Side-chain chemistry at a nanobody interface with a HicB-like antitoxin

A site that mixes exposed strands, hydrophobic side chains and charged loops poses a problem of balance: a binder must cover the nonpolar surface while finding partners for the polar groups it takes out of water. The target here, a bacterial protein containing a HicB-like antitoxin domain, presented such a site to a series of nanobody variants. All structures were modelled, and every effect on binding was a judgment drawn from a computer's assessment of the interface, not a measurement.

Target sequence: MKSYNYPVTIKILYEKEAKEAPYIAYIPEFDVSSCGKTEEIAVKNVRQALEITIEEVKRKGNLEEFLQESGISVKKSLFSFPKIIIQPFPFYL

Starting nanobody: EVQLVESGGGVVQPGRSLRLSCAASGFMFDSYFMHWVRQAPGKGLEWIGYILGSGNKRYNPSLKSLVTISRDDSTNTLYLQMNSLRAEDTAIYYCAKPSGNSAASRNLRFLDYWGKGTLVTVSS

Folding the sequences together gives this model.
Amino acid sequence: MKSYNYPVTIKILYEKEAKEAPYIAYIPEFDVSSCGKTEEIAVKNVRQALEITIEEVKRKGNLEEFLQESGISVKKSLFSFPKIIIQPFPFYL
Amino acid sequence: EVQLVESGGGVVQPGRSLRLSCAASGFMFDSYFMHWVRQAPGKGLEWIGYILGSGNKRYNPSLKSLVTISRDDSTNTLYLQMNSLRAEDTAIYYCAKPSGNSAASRNLRFLDYWGKGTLVTVSS
Repeated sequence: MKSYNYPVTIKILYEKEAKEAPYIAYIPEFDVSSCGKTEEIAVKNVRQALEITIEEVKRKGNLEEFLQESGISVKKSLFSFPKIIIQPFPFYL
Repeated sequence: EVQLVESGGGVVQPGRSLRLSCAASGFMFDSYFMHWVRQAPGKGLEWIGYILGSGNKRYNPSLKSLVTISRDDSTNTLYLQMNSLRAEDTAIYYCAKPSGNSAASRNLRFLDYWGKGTLVTVSS
């Protein structure tokens, strides 16, 4: 089984209204969220949720379409990954 | 036991608005992602969106301008506001939740508990 390292972004948010799971981990590249009691648990949960999502998409034969929606190009069995840049953006409140 | 009961469906004219409700019981409502999903006649399931808390919301991009999801944790009620309804919005509307609190996406694989649905018919 081939292993690929795809860089993903994980955004951590705090939602105190979710009393037992206030830490939200969100992966924008695949539009997957999870939550947990701590940041570490939320990150573990979202990584697991993404793996389950990819496994299900593979089983249904939709992997290429799913990856293309996430910015991954699949051509002749080659993968092309998007570049991720984090930059400050000034705005005034 | 987990129970989800949708209400507020019915026959409406095109261009009108409608708010659906989902009464939830049997779990810690505030700590689970809650979802809306619909199924038009003869079509597959279409994910509408999810919410956790008051500010963490995600919508199907094709429906984002037409719907708003909200929740009231004091009454354990999930809401779907739909505006400018069209004939293609005729569907059975379901609320749903995952069994764990860890997974929220448009992938319906994670949704283990579903209500019975409420029918919305948009007809002139």

Residues were numbered sequentially along each chain, without an antibody numbering scheme. Initially, the nanobody's CDR1 and CDR2 loops met the target's E17 to E20 loop and the strands bearing I24 and S33 to C35, while CDR3 reached from those strands to the helix carrying target A49 and I52. Each candidate was made from the best design so far and compared with it.

The first candidate, L52->M/G53->Y in CDR2, was predicted to weaken binding greatly. Nanobody L52 had nestled among target A18, I24 and C35, and G53 had grazed target E15 and E17. The variant could not be placed reliably, so its contacts were unknown and neither mutation could be singled out.

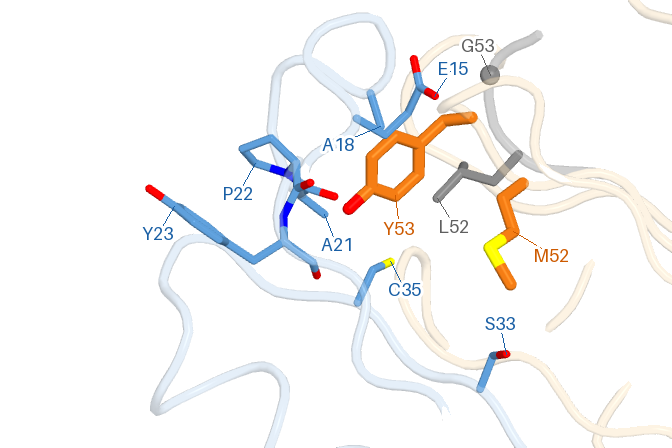
L52->M/G53->Y laid onto the earlier pose, with old side chains gray, new ones orange, and target residues including E15, A18 and C35 blue. The close-ups each come from a single predicted structure, whose polar contacts are dashed; a bond that most other predictions lack is treated as absent in the text.

D30->S in CDR1 left computed binding about the same. Serine gave up a salt bridge to target K19, and nanobody S31 lost its hydrogen bond to that lysine's backbone. These interactions appeared dispensable, but with nothing gained, D30 stayed.

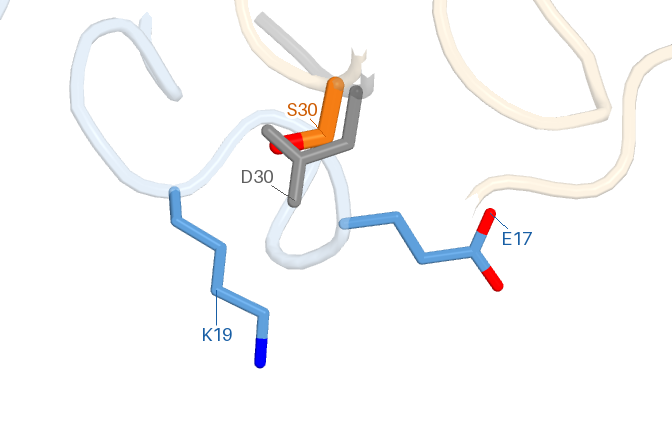
D30->S beside target E17 and K19.

With A104->H in CDR3, computed binding fell steeply. Alanine had rested against target S33, their backbones hydrogen bonded. No dependable arrangement emerged for histidine, whose ring may have been too large for so close an approach.

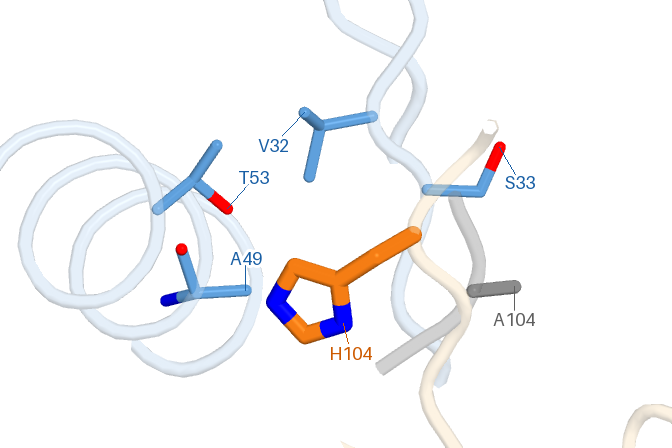
A104->H laid onto the earlier pose near target V32, S33, A49 and T53.

S31->F/A104->M was also predicted to be very damaging. Nanobody S31 had hydrogen bonded to the backbone of target K19 and E20, which a phenyl ring cannot do, and methionine again added bulk beside target S33. Either could have explained why the complex became uncertain.

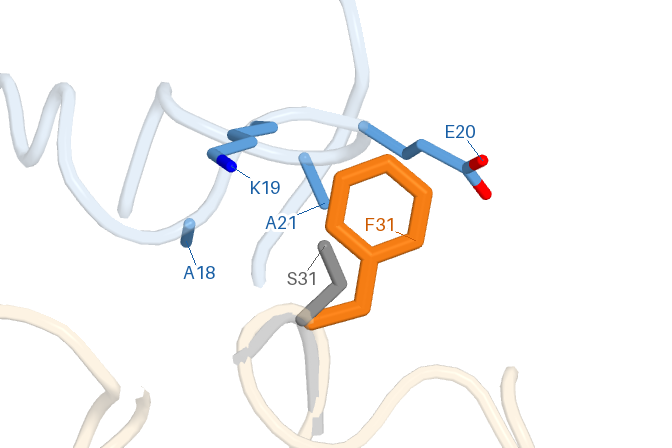
S31->F superimposed on the earlier pose beside target A18 through A21.

R58->T/F110->L lowered computed binding sharply. Nanobody R58 had lain against target Y26, and F110 against target A49 and I52. The smaller replacements may have fallen short of these partners, although the model gave no trustworthy geometry to confirm this.

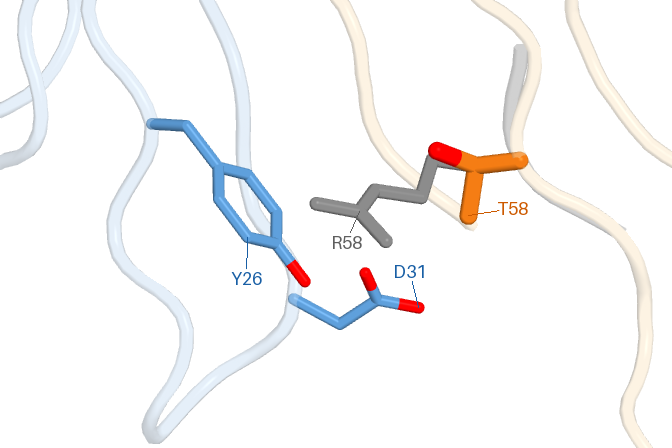
R58->T laid onto the earlier pose with target Y26 and D31.

L52->N was predicted to weaken binding severely. Asparagine is close to leucine in size, but offers a polar amide to the hydrophobic patch of target A18, I24 and C35. That mismatch plausibly explained why the nanobody had no well-defined position.

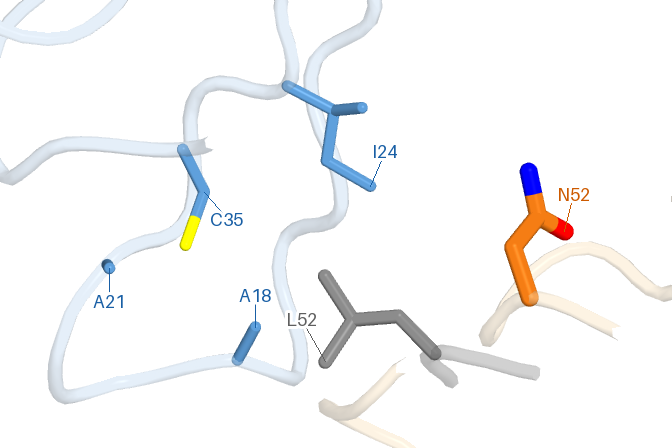
L52->N among target A18, A21, I24 and C35.

For S102->D in CDR3, the predicted loss was again large. Serine had only brushed target S33, S34, C35 and N45, and the variant's placement was unreliable, so the contacts explained little. A charge may have been costly to accommodate so near the strand.

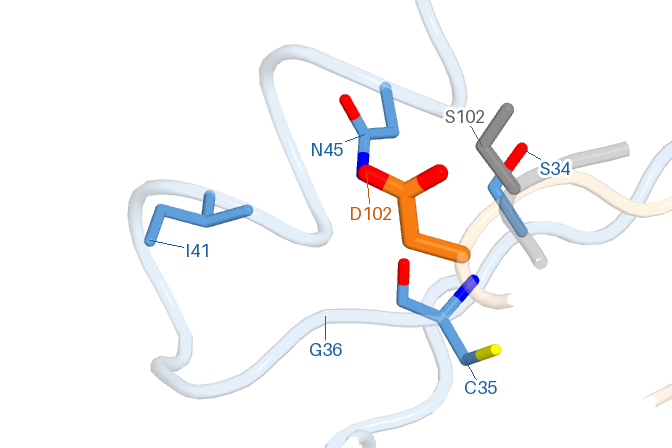
S102->D overlaid on the earlier pose near target S34, C35 and N45.

N101->M/R106->K was predicted to strengthen binding and became the best design so far. Methionine kept the contact with target C35, added a backbone hydrogen bond to it and reached target A21. Where arginine had formed a salt bridge with target D31, lysine paired with target E69 and lay against F66. Both nonpolar coverage and the new charge pairing could have helped, and their contributions were not separated.

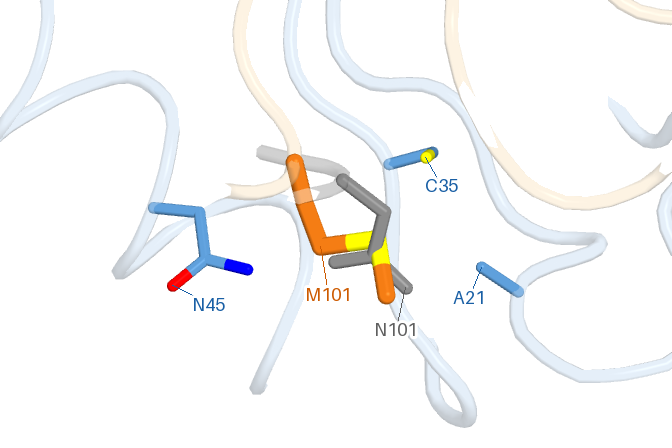
N101->M with target A21, C35 and N45.

On this new background, L52->T sent computed binding far down. No convincing complex was obtained. Short, branched and partly polar, threonine probably could not replace leucine against target A18, I24 and C35.

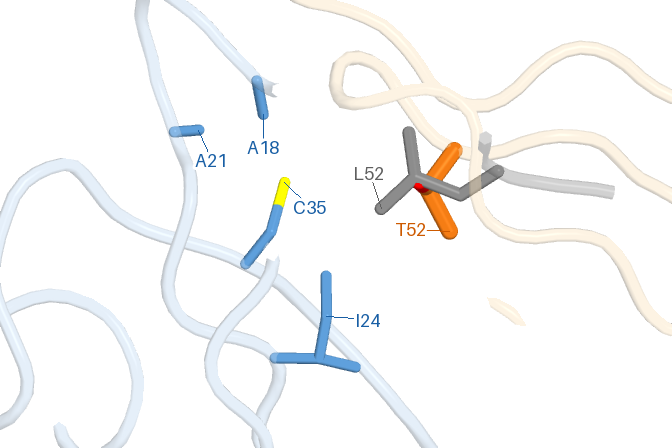
L52->T among target A18, A21, I24 and C35.

S54->N/R109->K was predicted to be highly damaging. Nanobody S54 had hydrogen bonded to target E17 through both hydroxyl and backbone. R109, initially against target I52, by now formed a salt bridge with target E56, close to the like charge of R59. Both mutations were chemically conservative, yet the variant had no reliable placement, and the cause remained unresolved.

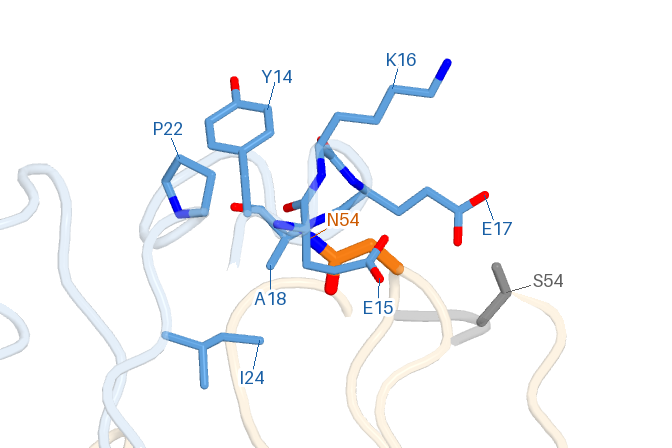
S54->N laid onto the earlier pose near target E15, E17 and A18.

A large drop in computed binding followed A103->L. Alanine's backbone had hydrogen bonded to that of target S33. The new contacts could not be established, but leucine's bulk may have held CDR3 away from the strand.

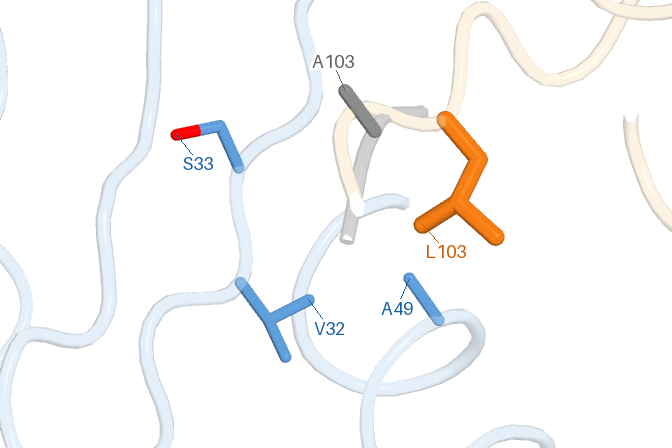
A103->L beside target V32, S33 and A49.

N56->Y in CDR2 was predicted to be advantageous and was carried forward. Asparagine had leaned on target I24; tyrosine spread across L13, I24 and S33 and hydrogen bonded to S33. Nanobody Y50 also settled against that serine, while M101 lost contact with target A21. A broad ring tipped with a hydroxyl seemed well suited to this partly nonpolar, partly polar surface.

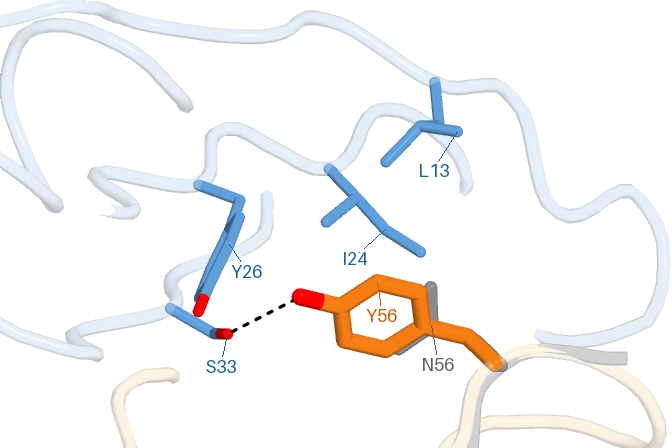
N56->Y with target L13, I24, Y26 and S33.

Computed binding went up with R109->S, which joined the best design so far. Serine scarcely reached target E56, so the salt bridge was lost, but so was the positive charge near target R59. Relief of repulsion, or no longer having to immobilize a long side chain, may have outweighed the lost pairing.

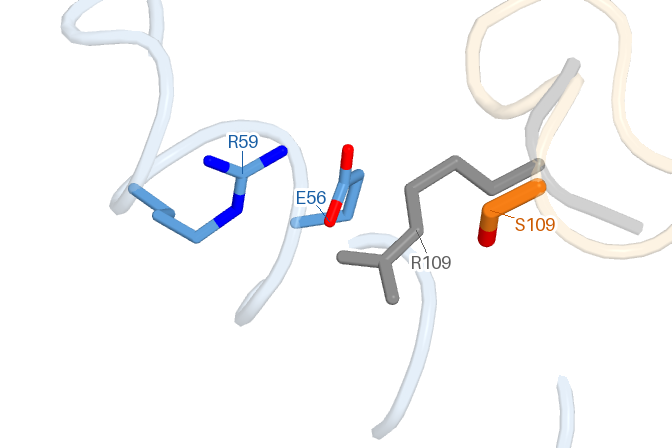
R109->S beside target E56 and R59.

Y56->G was predicted to weaken binding drastically. Glycine removed the ring and hydroxyl that had engaged target I24 and S33, and the binding geometry became uncertain. This supported a role for the tyrosine side chain, although added loop flexibility could also have contributed.

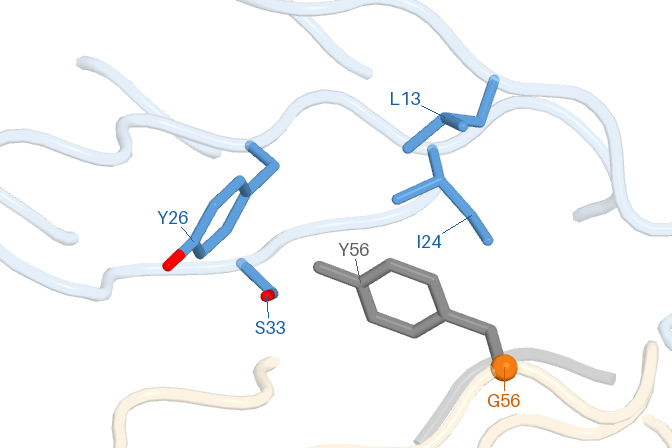
Y56->G laid onto the earlier pose with target L13, I24, Y26 and S33.

S102->V/S105->G cut computed binding heavily. Valine touched target A49 but gave up serine's hydrogen bond to target S34. Glycine kept the backbone pairing with target D31 while losing the side-chain hydrogen bond and packing there. Nanobody M101 traded its backbone bond with target C35 for one with S34; farther away, nanobody S31 lost its bond to the target E20 backbone, and Y50 its packing against target S33. One or both serine hydroxyls probably helped align CDR3.

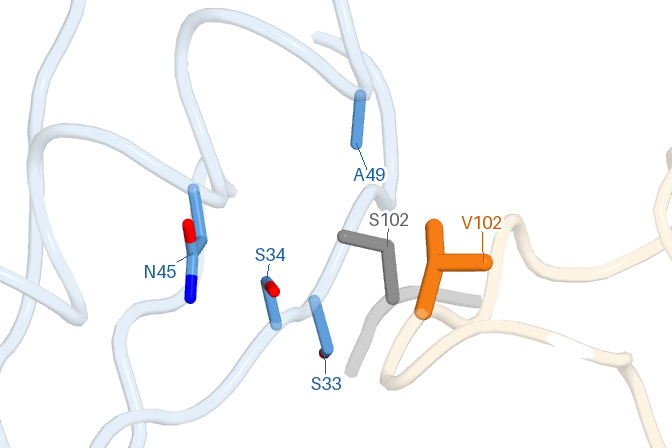
S102->V near target S33, S34, N45 and A49.

S31->D/M101->L was predicted to weaken binding, though less severely. Leucine preserved methionine's packing and backbone bond with target C35. Aspartate still touched target E20 but lost the hydrogen bonds to the K19 and E20 backbone. An acid beside a glutamate was the likelier cause, but neither mutation was tried alone.

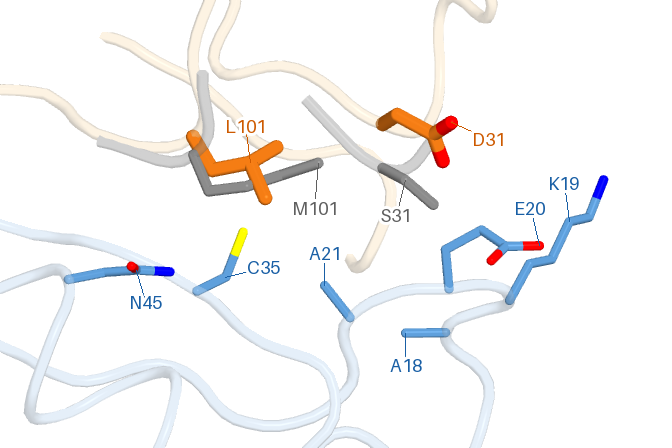
S31->D/M101->L with target A18 through A21, C35 and N45.

L52->N, repeated on the updated background, again brought a large fall in computed binding. This time the contacts could be read: asparagine only skimmed target I24 and no longer met A18 or C35. Nanobody F33 also lost target C35, and S54 its backbone bond to target E17. New contacts, including nanobody Y56 against target Y26, apparently could not compensate.

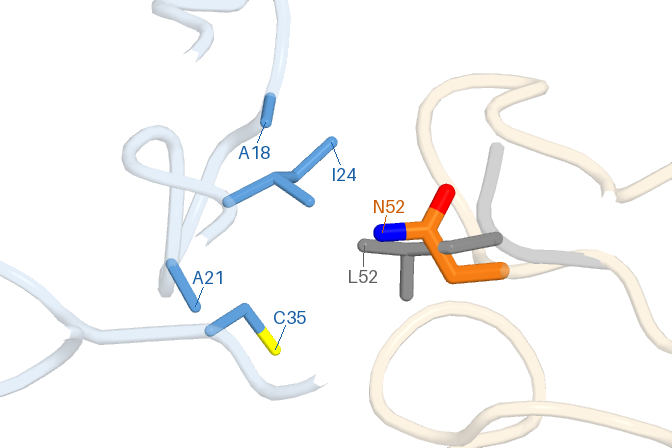
L52->N with target A18, A21, I24 and C35.

S54->Y was predicted to be tolerated, with essentially no change in binding. Serine's hydrogen bonds to target E17 gave way to tyrosine packing against that residue and a backbone bond to target E15. The exchange seemed roughly even, and serine was retained.

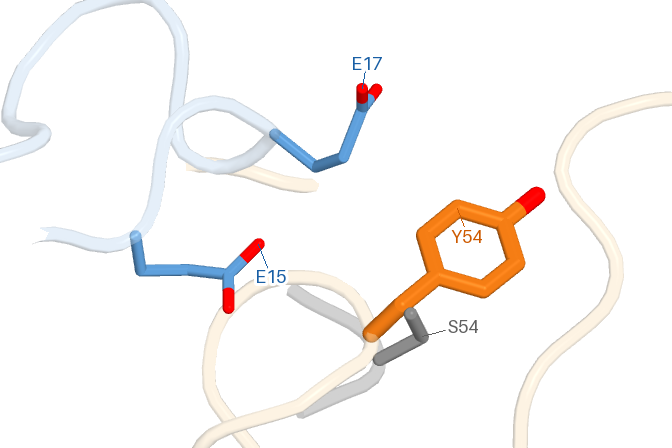
S54->Y beside target E15 and E17.

The best design overall carried N56->Y/N101->M/R106->K/R109->S. Its predicted binding was far stronger than that of the start, although its interface was modelled with only moderate confidence.

Final nanobody: EVQLVESGGGVVQPGRSLRLSCAASGFMFDSYFMHWVRQAPGKGLEWIGYILGSGYKRYNPSLKSLVTISRDDSTNTLYLQMNSLRAEDTAIYYCAKPSGMSAASKNLSFLDYWGKGTLVTVSS

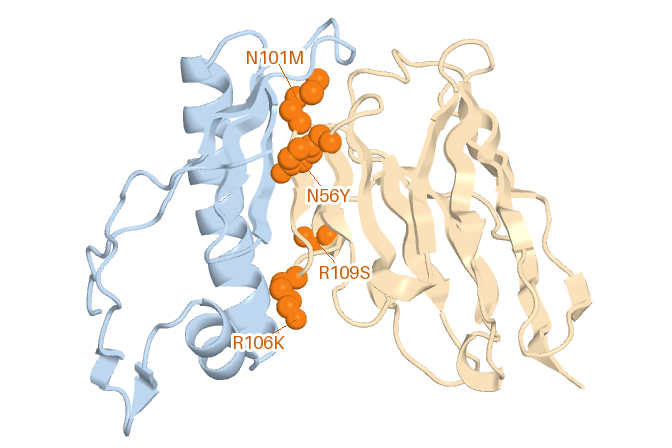
The final complex, with the target pale blue, the nanobody pale orange and side chains that differ from the start as orange spheres.

Taken together, the predictions favored a binder that covered the target's strands with hydrophobic and aromatic side chains: leucine at 52 against target A18, I24 and C35, and tyrosine at 56 across target I24 and S33, alongside nanobody F33 and Y50. In CDR3 they favored small serines and alanines at 102 to 105, which plausibly let the backbone pair with the target strand. Nanobody M101 and K106 were favored as a pair, while support for keeping S31, R58 and F110 came only from double mutations.

At the margins, nanobody positions 30 and 54 each tolerated a substitution, and serine was preferred to arginine at 109, so a salt bridge was not in itself a predicted advantage. What the predictions argued against was a polar residue at 52, removal of the side chain at 56, and added bulk or charge at 102 to 104, where CDR3 ran close along the target's strand.